# Designing a minibinder against a CarD family regulator

A methionine on a loop, lying near a tyrosine-bearing strand, marks this site on a CarD family transcriptional regulator from a Lachnospiraceae bacterium.

Target: MFNVGDTVVCSNGVCRVEEIGPLAGMGKSAVGRTYYTLRPCFDNAATIYVPVDGDDDALRFALDREEVRELMDEIEDLEQINISDEKKRETEYKNAVNSKDPRKLIRIIKTMYFRRKARVESGKKSTAIDERYFRIAENRLYEEMALALGVDREEVKEYIRNYIEKK

Starting binder, 79 residues: MLIIIEYKFKAKDRADAEEKAKAIRNQYAAVSPNGRIITYGPLADGLEYLLRFYTNDAPEYGLFETEEEAEAYFNSLKN

Predicted structure:
């Protein structure tokens, strides 16, 4: 399905396929299986091993430039995620960041953004959970978009703003 | 299916290694709600530690000196 040199997305973010092969010294459950060795594009300290014969939705190709443009065209129309049960808020954030779905990432980012704005306007502080998952979700989205657009990760937010304003 | 995640990090001492390993574990909580995390070190350079996350295993954490020590400990828990 994927080849060495491909750019893919796993739950940890955008990665390069560095190697395909068996693993040694990783315990009995890894014996006799072939793995993708993934290198996160923005974190050289991590290595991710995903079984080649694993779930179909464990990996996807990273978005290309045109797919990122289509995503930016949709941003204003994507709705917040309705979280009716506060006890499930963190789980909903985890589900979105694990989904590998850039549209879910945008929706949860919008949800957390407007929640933070409303809390600040009412004299409250952002919650630690919201700050943590906002950062994770933004990093996931911006890292993938940066690679596709050929810009620095730090430039992605302003790139999106300029793109939307010119429409 | 078992996804294995390794993360190499530097730490000044065991207390620093535990704190950094905790931060890394929190990152992987967003990937899987369950999983065994083995941390061991320092490695040969005296500074680096290796964190390994096994996504299919029951949640369990430990800081060990070697990979072999970590595996022996977790094997002893199966019964």
């Amino acid at each position: 399905m994927f080849n060495v040199g491909d750019t893919v997305v796993c739950s940890n973010g955008v990665c390069r396929v560095e190697e395909i092969g068996p693993l040694a010294g990783m315990g009995k459950s890894a014996v006799g299986r072939t793995y993708y060795t993934l290198r996160p594009c923005f974190d050289n300290a991590a290595t991710i091993y995903v079984p080649v014969d694993g779930d179909d939705d464990a990996l996807r190709f990273a978005l290309d430039r045109e797919e990122v443009r289509e995503l930016m065209d949709e941003i204003e129309d994507l709705e917040q995620i309705n979280i009716s049960d506060e006890k499930k808020r963190e789980t909903e954030y985890k589900n979105a960041v694990n989904s590998k779905d850039p549209r879910k990432l945008i929706r949860i980012i919008k949800t957390m953004y407007f929640r933070r704005k409303a809390r600040v306007e009412s004299g409250k502080k952002s919650t630690a959970i919201d700050e943590r998952y906002f950062r994770i979700a933004e990093n996931r989205l911006y890292e993938e978009m940066a690679l596709a657009l050929g810009v620095d990760r730090e430039e992605v937010k302003e790139y999106i703003r300029n793109y939307i304003e010119k429409k | 299916m078992l996804i294995i995640i390794e993360y190499k990090f530097k730490a000044k001492d065991r207390a620093d290694a535990e704190e950094k390993a905790k931060a890394i574990r929190n990152q992987y909580a967003a990937v899987s709600p369950n999983g065994r995390i083995i941390t061991y070190g320092p490695l040969a350079d005296g500074l680096e530690y290796l964190l390994r996350f096994y996504t299919n295993d029951a949640p369990e954490y430990g800081l060990f000196e070697t990979e072999e020590e970590a595996e022996a400990y977790f094997n002893s828990l199966k019964n």

The binder's first strand pairs with target Ala45 to Tyr49, while its first helix reaches target Asn98 and Arg132. All structures and effects of sequence changes are inferred by computation, not measured. Each variant is built on and compared with the incumbent, the best design so far.

## 1. I4M+Y7W+A30L

On the binder's first strand, Ile4 packs against target Met26 and Tyr49, and Tyr7 against Ala45 and Ala46. Helical Ala30 grazes target Lys94, Val97 and Tyr133. With these changes, the binder's predicted hold loosens. No reliable pose emerges; larger side chains may crowd the strand pairing.

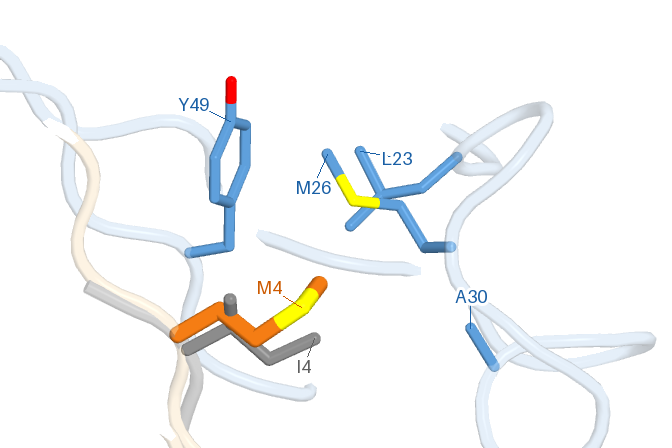
I4M beside target Met26 and Tyr49, with the old side chain gray, the new one orange and target residues blue. The close-ups each come from a single predicted structure, whose polar contacts are dashed; the discussion ignores those that don't recur across predictions.

## 2. I3N+R52A+Y54G

Binder Ile3 rests on target Val50. From the third strand, Arg52 packs against target Met26 and Tyr54 hydrogen-bonds to its backbone. With the changes in place, predicted binding falls. The pose is uncertain, plausibly because both target residues lose cover.

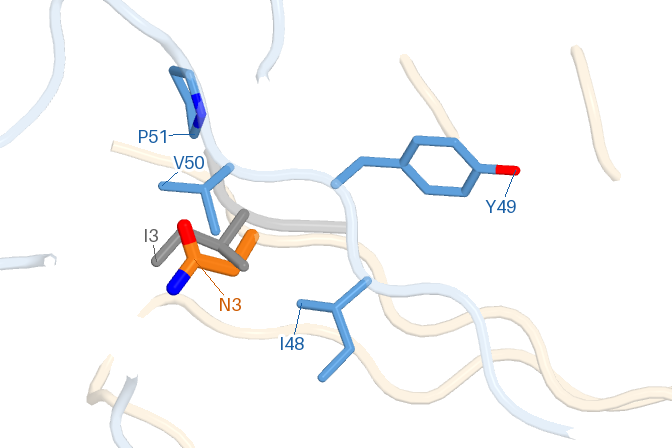
I3N near target Val50 and Pro51.

## 3. E6D+Y28M+K78E

Binder Glu6 pairs with the target's Thr47 backbone, packs against Met26 and Tyr49, and hydrogen-bonds to Tyr49. Tyr28 brushes target Asn12 and Ala46; Lys78 has no steady partner. Once these changes are introduced, the modelled interaction strengthens, giving a new incumbent.

Asp6 retains only the pairing and Tyr49 packing, Met28 and Glu78 make no lasting contact, and binder Tyr54 loses its hydrogen bond. These contacts do not explain the gain.

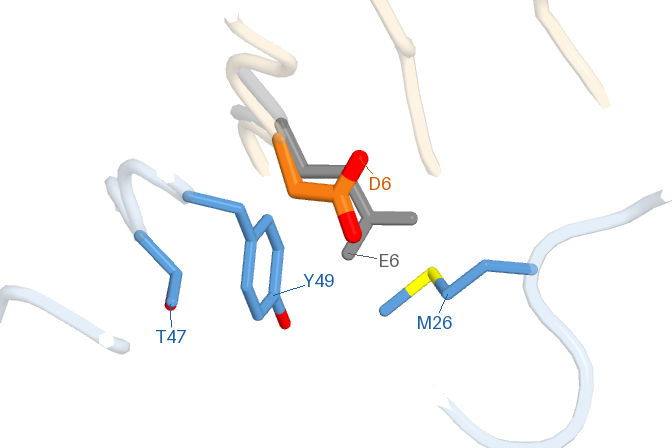
E6D beside target Met26, Thr47 and Tyr49.

## 4. I4T+Y7R+A30V

Binder Ile4 pairs with target Tyr49, Tyr7 covers Ala45 and Ala46, and Ala30 meets Arg132 and Tyr133. According to the prediction, this variant is worse at holding the target.

Thr4 keeps the pairing, Arg7 forms a salt bridge with target Asp43 but leaves Ala46, and Val30 reaches Ile136. Binder Leu2 and Asn26 lose contacts. The new charge pair may not repay a less hydrophobic strand.

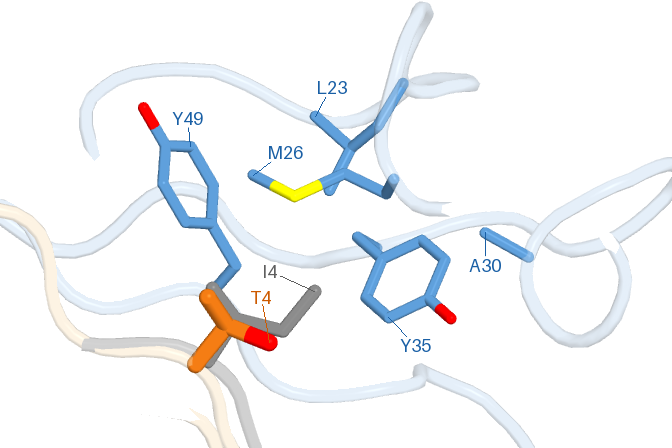
I4T near target Met26 and Tyr49.

## 5. D6E+A30L+E71R

Binder Asp6 lies along target Thr47 and Tyr49, and Ala30 against Arg132. Glu71, in the second helix, skims target Met26 and Gly27. With these changes included, the binder is expected to track the incumbent closely, and the incumbent stays.

Glu6 regains the Tyr49 hydrogen bond, Leu30 reaches target Ile136, and Arg71 bonds to the Gly25 backbone, while binder Asn26 loses its bond to Arg132. Added hydrogen bonds need not improve a design.

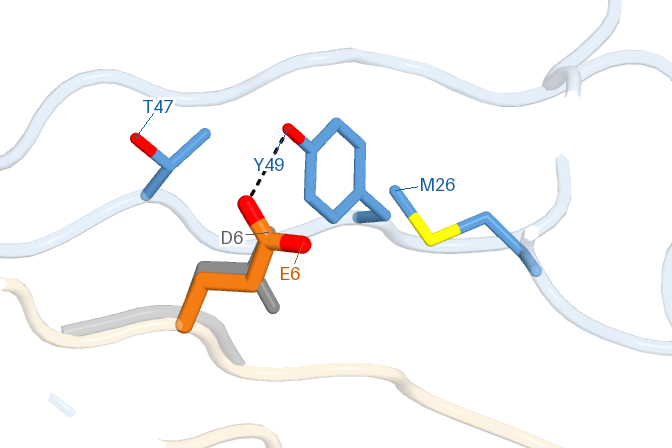
D6E beside target Thr47 and Tyr49.

## 6. Y7V+Y54F+E71R

Binder Tyr7 covers target Ala45 and Ala46, while Tyr54 and Glu71 lightly touch Met26. With these changes, the predicted hold loosens sharply, and no dependable pose remains. Variant 5 tolerated E71R, so suspicion falls more on the lost ring at 7 or hydroxyl at 54.

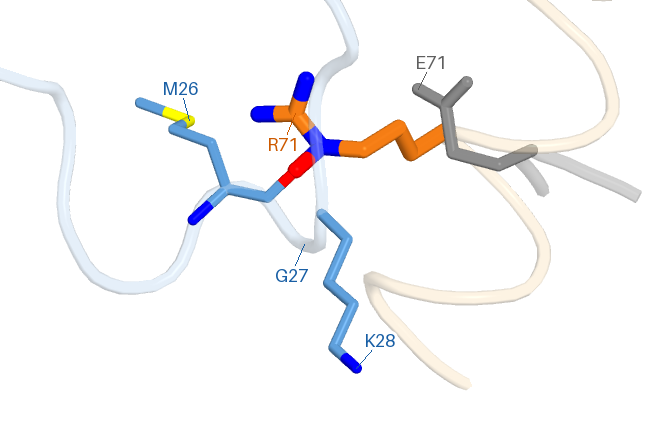
E71R near target Met26, Gly27 and Lys28.

## 7. A29L+A30I+L47T

Binder Ala29 grazes target Lys94, Ala30 meets Arg132 and Tyr133, and loop residue Leu47 has no stable contact. With the changes in place, computed binding falls.

Leu29 and Thr47 find no partner. Ile30's backbone bond goes to target Asn98 instead of Tyr133, and binder Asn26 releases Arg132. The added bulk may reseat the helix.

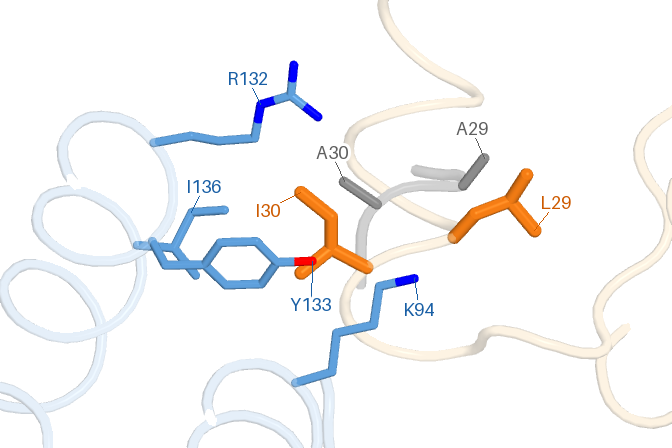
A30I and A29L near target Lys94, Arg132 and Tyr133.

## 8. L2H+Q27L+A30L

Binder Leu2 touches target Ser29, Gln27 brushes Arg132, and Ala30 meets Arg132 and Tyr133. Once the changes are introduced, the modelled interaction persists about unaltered; the incumbent stays.

His2 hydrogen-bonds to Ser29, Leu27 makes no steady contact, and Leu30 adds target Ile136. Binder Asn26 again loses Arg132, so gains and losses may cancel.

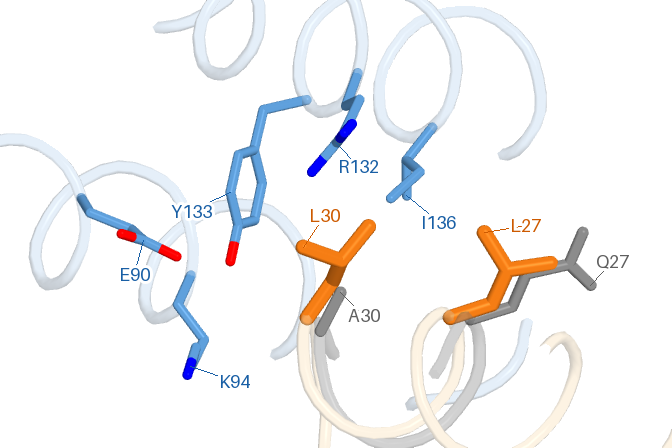
A30L and Q27L near target Arg132, Tyr133 and Ile136.

## 9. M1Q+R52K+E71P

Binder Met1 packs against target Arg33, Pro51 and Gly54, Arg52 against Met26, and Glu71 skims Met26 and Gly27. The prediction makes this variant worse at holding the target.

Gln1 trades Arg33 for target Asp55, Lys52 still reaches Met26, and Pro71 grazes Gly25. Binder Leu2 leaves Ser29. Proline may disturb the second helix, though its effect is not isolated.

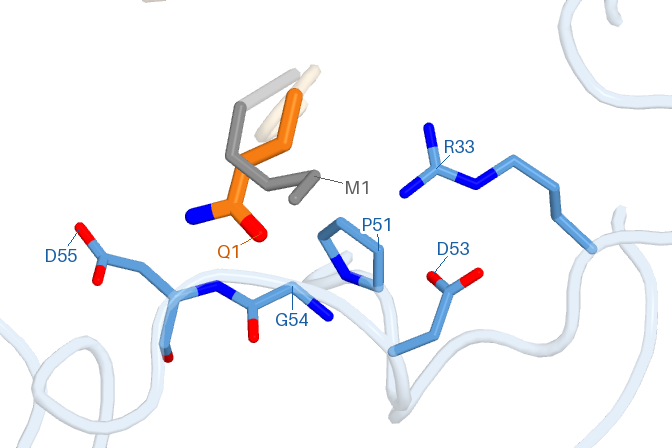
M1Q among target Arg33, Pro51, Gly54 and Asp55.

## 10. L2S+L50M+F74I

Binder Leu2 touches target Ser29; Leu50 in the third strand and Phe74 in the second helix have no steady target contact. As long as these changes are included, the binder is predicted to outbind the incumbent, which it replaces.

Ser2 brushes target Tyr35 and Pro51, Ile74 brushes Gly27, and Met50 stays out of contact. Binder Met1 gains target Asp53, while Arg52 and Tyr54 bond to the Gly25 and Met26 backbones. The binder may settle better against this loop.

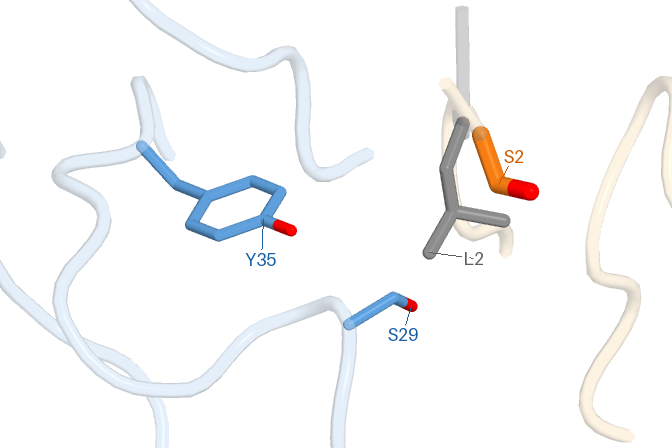
L2S near target Ser29 and Tyr35.

## 11. K8V+A29G+E78R

Binder Lys8 pairs with the target's Ala45 backbone, Ala29 grazes Lys94 and Arg132, and Glu78 now packs against Lys28. With these changes, the predicted hold loosens.

Val8 keeps the pairing and Gly29 still grazes Lys94. Arg78 loses Lys28, perhaps through charge repulsion, and binder Ile4 and Tyr54 stop packing against target Met26.

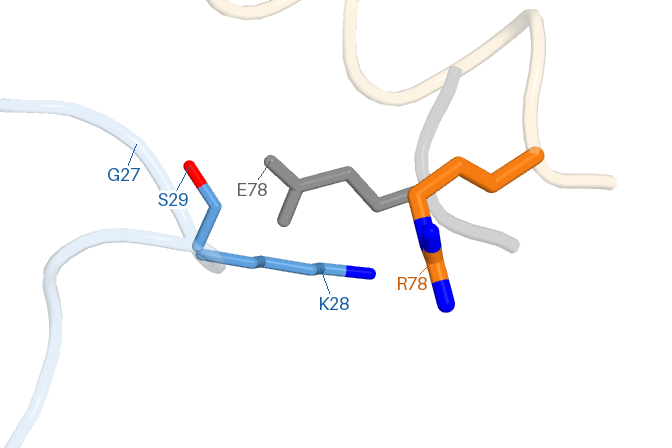
E78R near target Gly27, Lys28 and Ser29.

## 12. Y40F+A44P+L63F

Binder Tyr40 (second strand), Ala44 (a loop) and Leu63 (fourth strand) have no steady target contact. With the changes in place, predicted binding rises greatly, and this variant becomes the incumbent.

The new residues also stay off the target, and binder Arg52 loses its bond to Gly25. Their contacts offer no explanation; better internal packing or a stiffer loop may steady the binder.

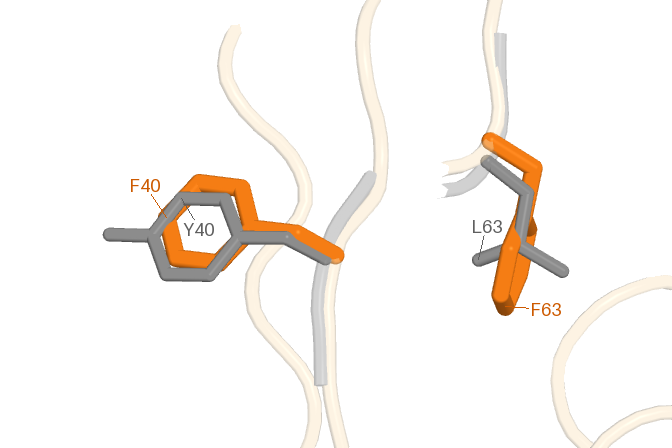
Y40F and L63F, with no target residue close enough to draw.

## 13. Q27R+S32D+Y54K

Binder Gln27 brushes target Arg132 and Ser32 brushes Asn98, while Tyr54 packs against Met26 and bonds to its backbone. Once these changes are introduced, the modelled interaction weakens markedly.

None of the replacements holds a contact. The pose shifts, binder Arg52 leaves Met26, and Met1 leaves target Arg33 and Asp53. Lysine probably cannot replace a ring that both covers and hydrogen-bonds the loop.

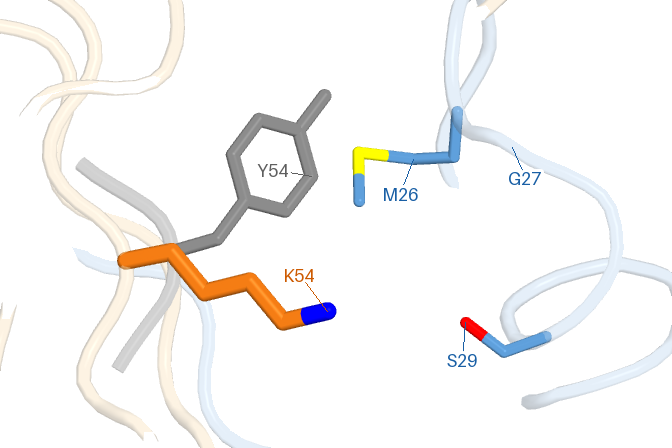
Y54K near target Met26, Gly27 and Ser29.

## 14. D6R+V31G+E78L

Binder Asp6 lies along target Thr47 and Tyr49. Val31 packs against target Ile136 and bonds through its backbone to Asn98; Glu78 hydrogen-bonds to Lys28 and Ser29. According to the prediction, this variant is far worse at holding the target.

Arg6 adds Met26 packing and a Tyr49 hydrogen bond, but Gly31 and Leu78 only graze Asn98 and Lys28. Losing these flanking anchors likely outweighs the additions.

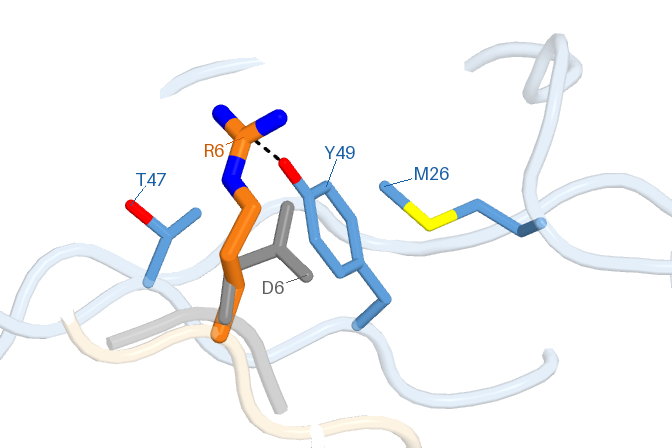
D6R beside target Met26, Thr47 and Tyr49.

## 15. I4V+I5Y+E71R

Binder Ile4 packs against target Met26 and Tyr49, Ile5 against Ile48, and Glu71 against Gly25. With these changes included, the binder is expected to underperform the incumbent by a wide margin. No trustworthy pose forms. Tyrosine may be too bulky beside Ile48, and valine too short to cover its partners.

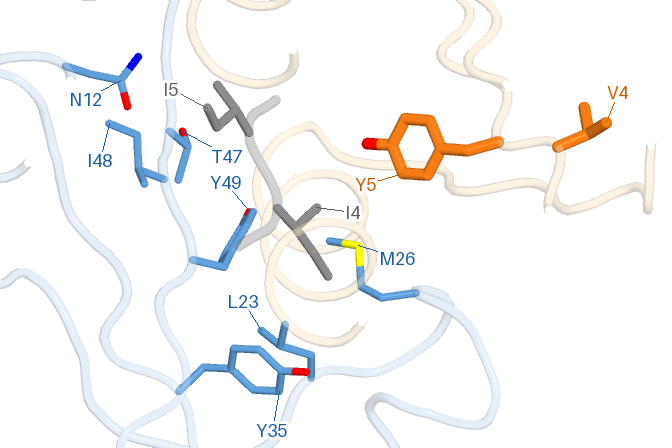
I4V and I5Y laid onto the earlier pose, near target Met26, Ile48 and Tyr49.

## 16. V31S+E71M+E78R

Binder Val31 meets target Asn98 and Ile136, Glu71 meets Gly25, and Glu78 meets Lys28 and Ser29. With these changes, the predicted hold loosens drastically.

All these contacts vanish, the pose shifts, and binder Met1 leaves target Arg33, Pro51 and Asp53. As in variant 14, losing Val31 and Glu78 together may release both flanks.

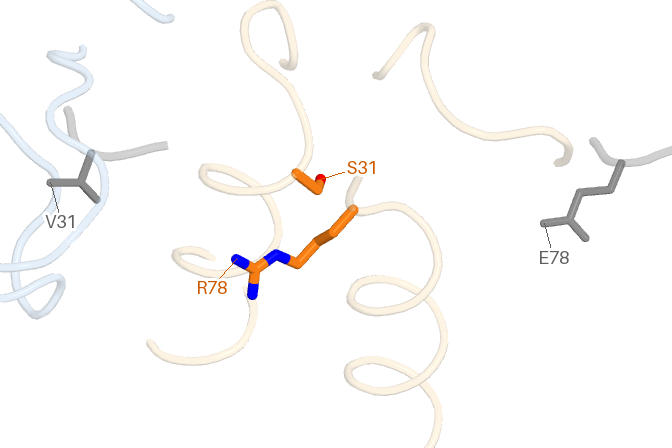
V31S and E78R, with the old binder laid onto the new pose and no target residue close enough to draw.

## The resulting design

Variant 12 is the overall best, carrying L2S+E6D+Y28M+Y40F+A44P+L50M+L63F+F74I+K78E. Its predicted binding is far better than the start's, and its interface is confidently modelled.

Final binder: MSIIIDYKFKAKDRADAEEKAKAIRNQMAAVSPNGRIITFGPLPDGLEYMLRFYTNDAPEYGFFETEEEAEAYINSLEN

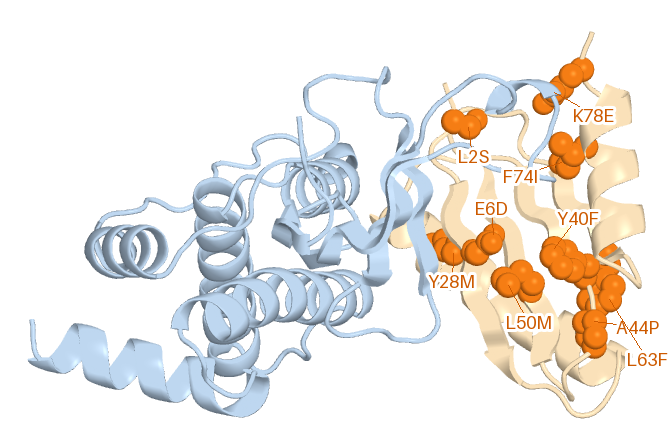
The whole final complex, with the target pale blue, the binder pale orange and side chains differing from the start as orange spheres.

## What this target wants

Every variant combines changes, so individual preferences remain inferences. The predictions favor a binder strand whose backbone at positions 4, 6 and 8 pairs with target Tyr49, Thr47 and Ala45. Its hydrophobic side chains matter too: Ile3 on target Val50, Ile4 on Met26 and Tyr49, Ile5 on Ile48, and Tyr7 over Ala45 and Ala46. Met1 caps it against target Pro51, and acidic residues suit position 6.

Around the target's Met26 loop, they favor binder Arg52 and Tyr54 for cover, with Glu78 bonding to Lys28 and Ser29. Against the target helices, they favor hydrophobic Val31 on Ile136, with Ala30 sufficient beside Arg132 and Tyr133.

The predictions argue against replacing Ile4, Tyr7, Val31, Tyr54 or Glu78, since every variant doing so fares worse. Extra contacts alone are a poor guide: the largest predicted step comes from changes away from the interface.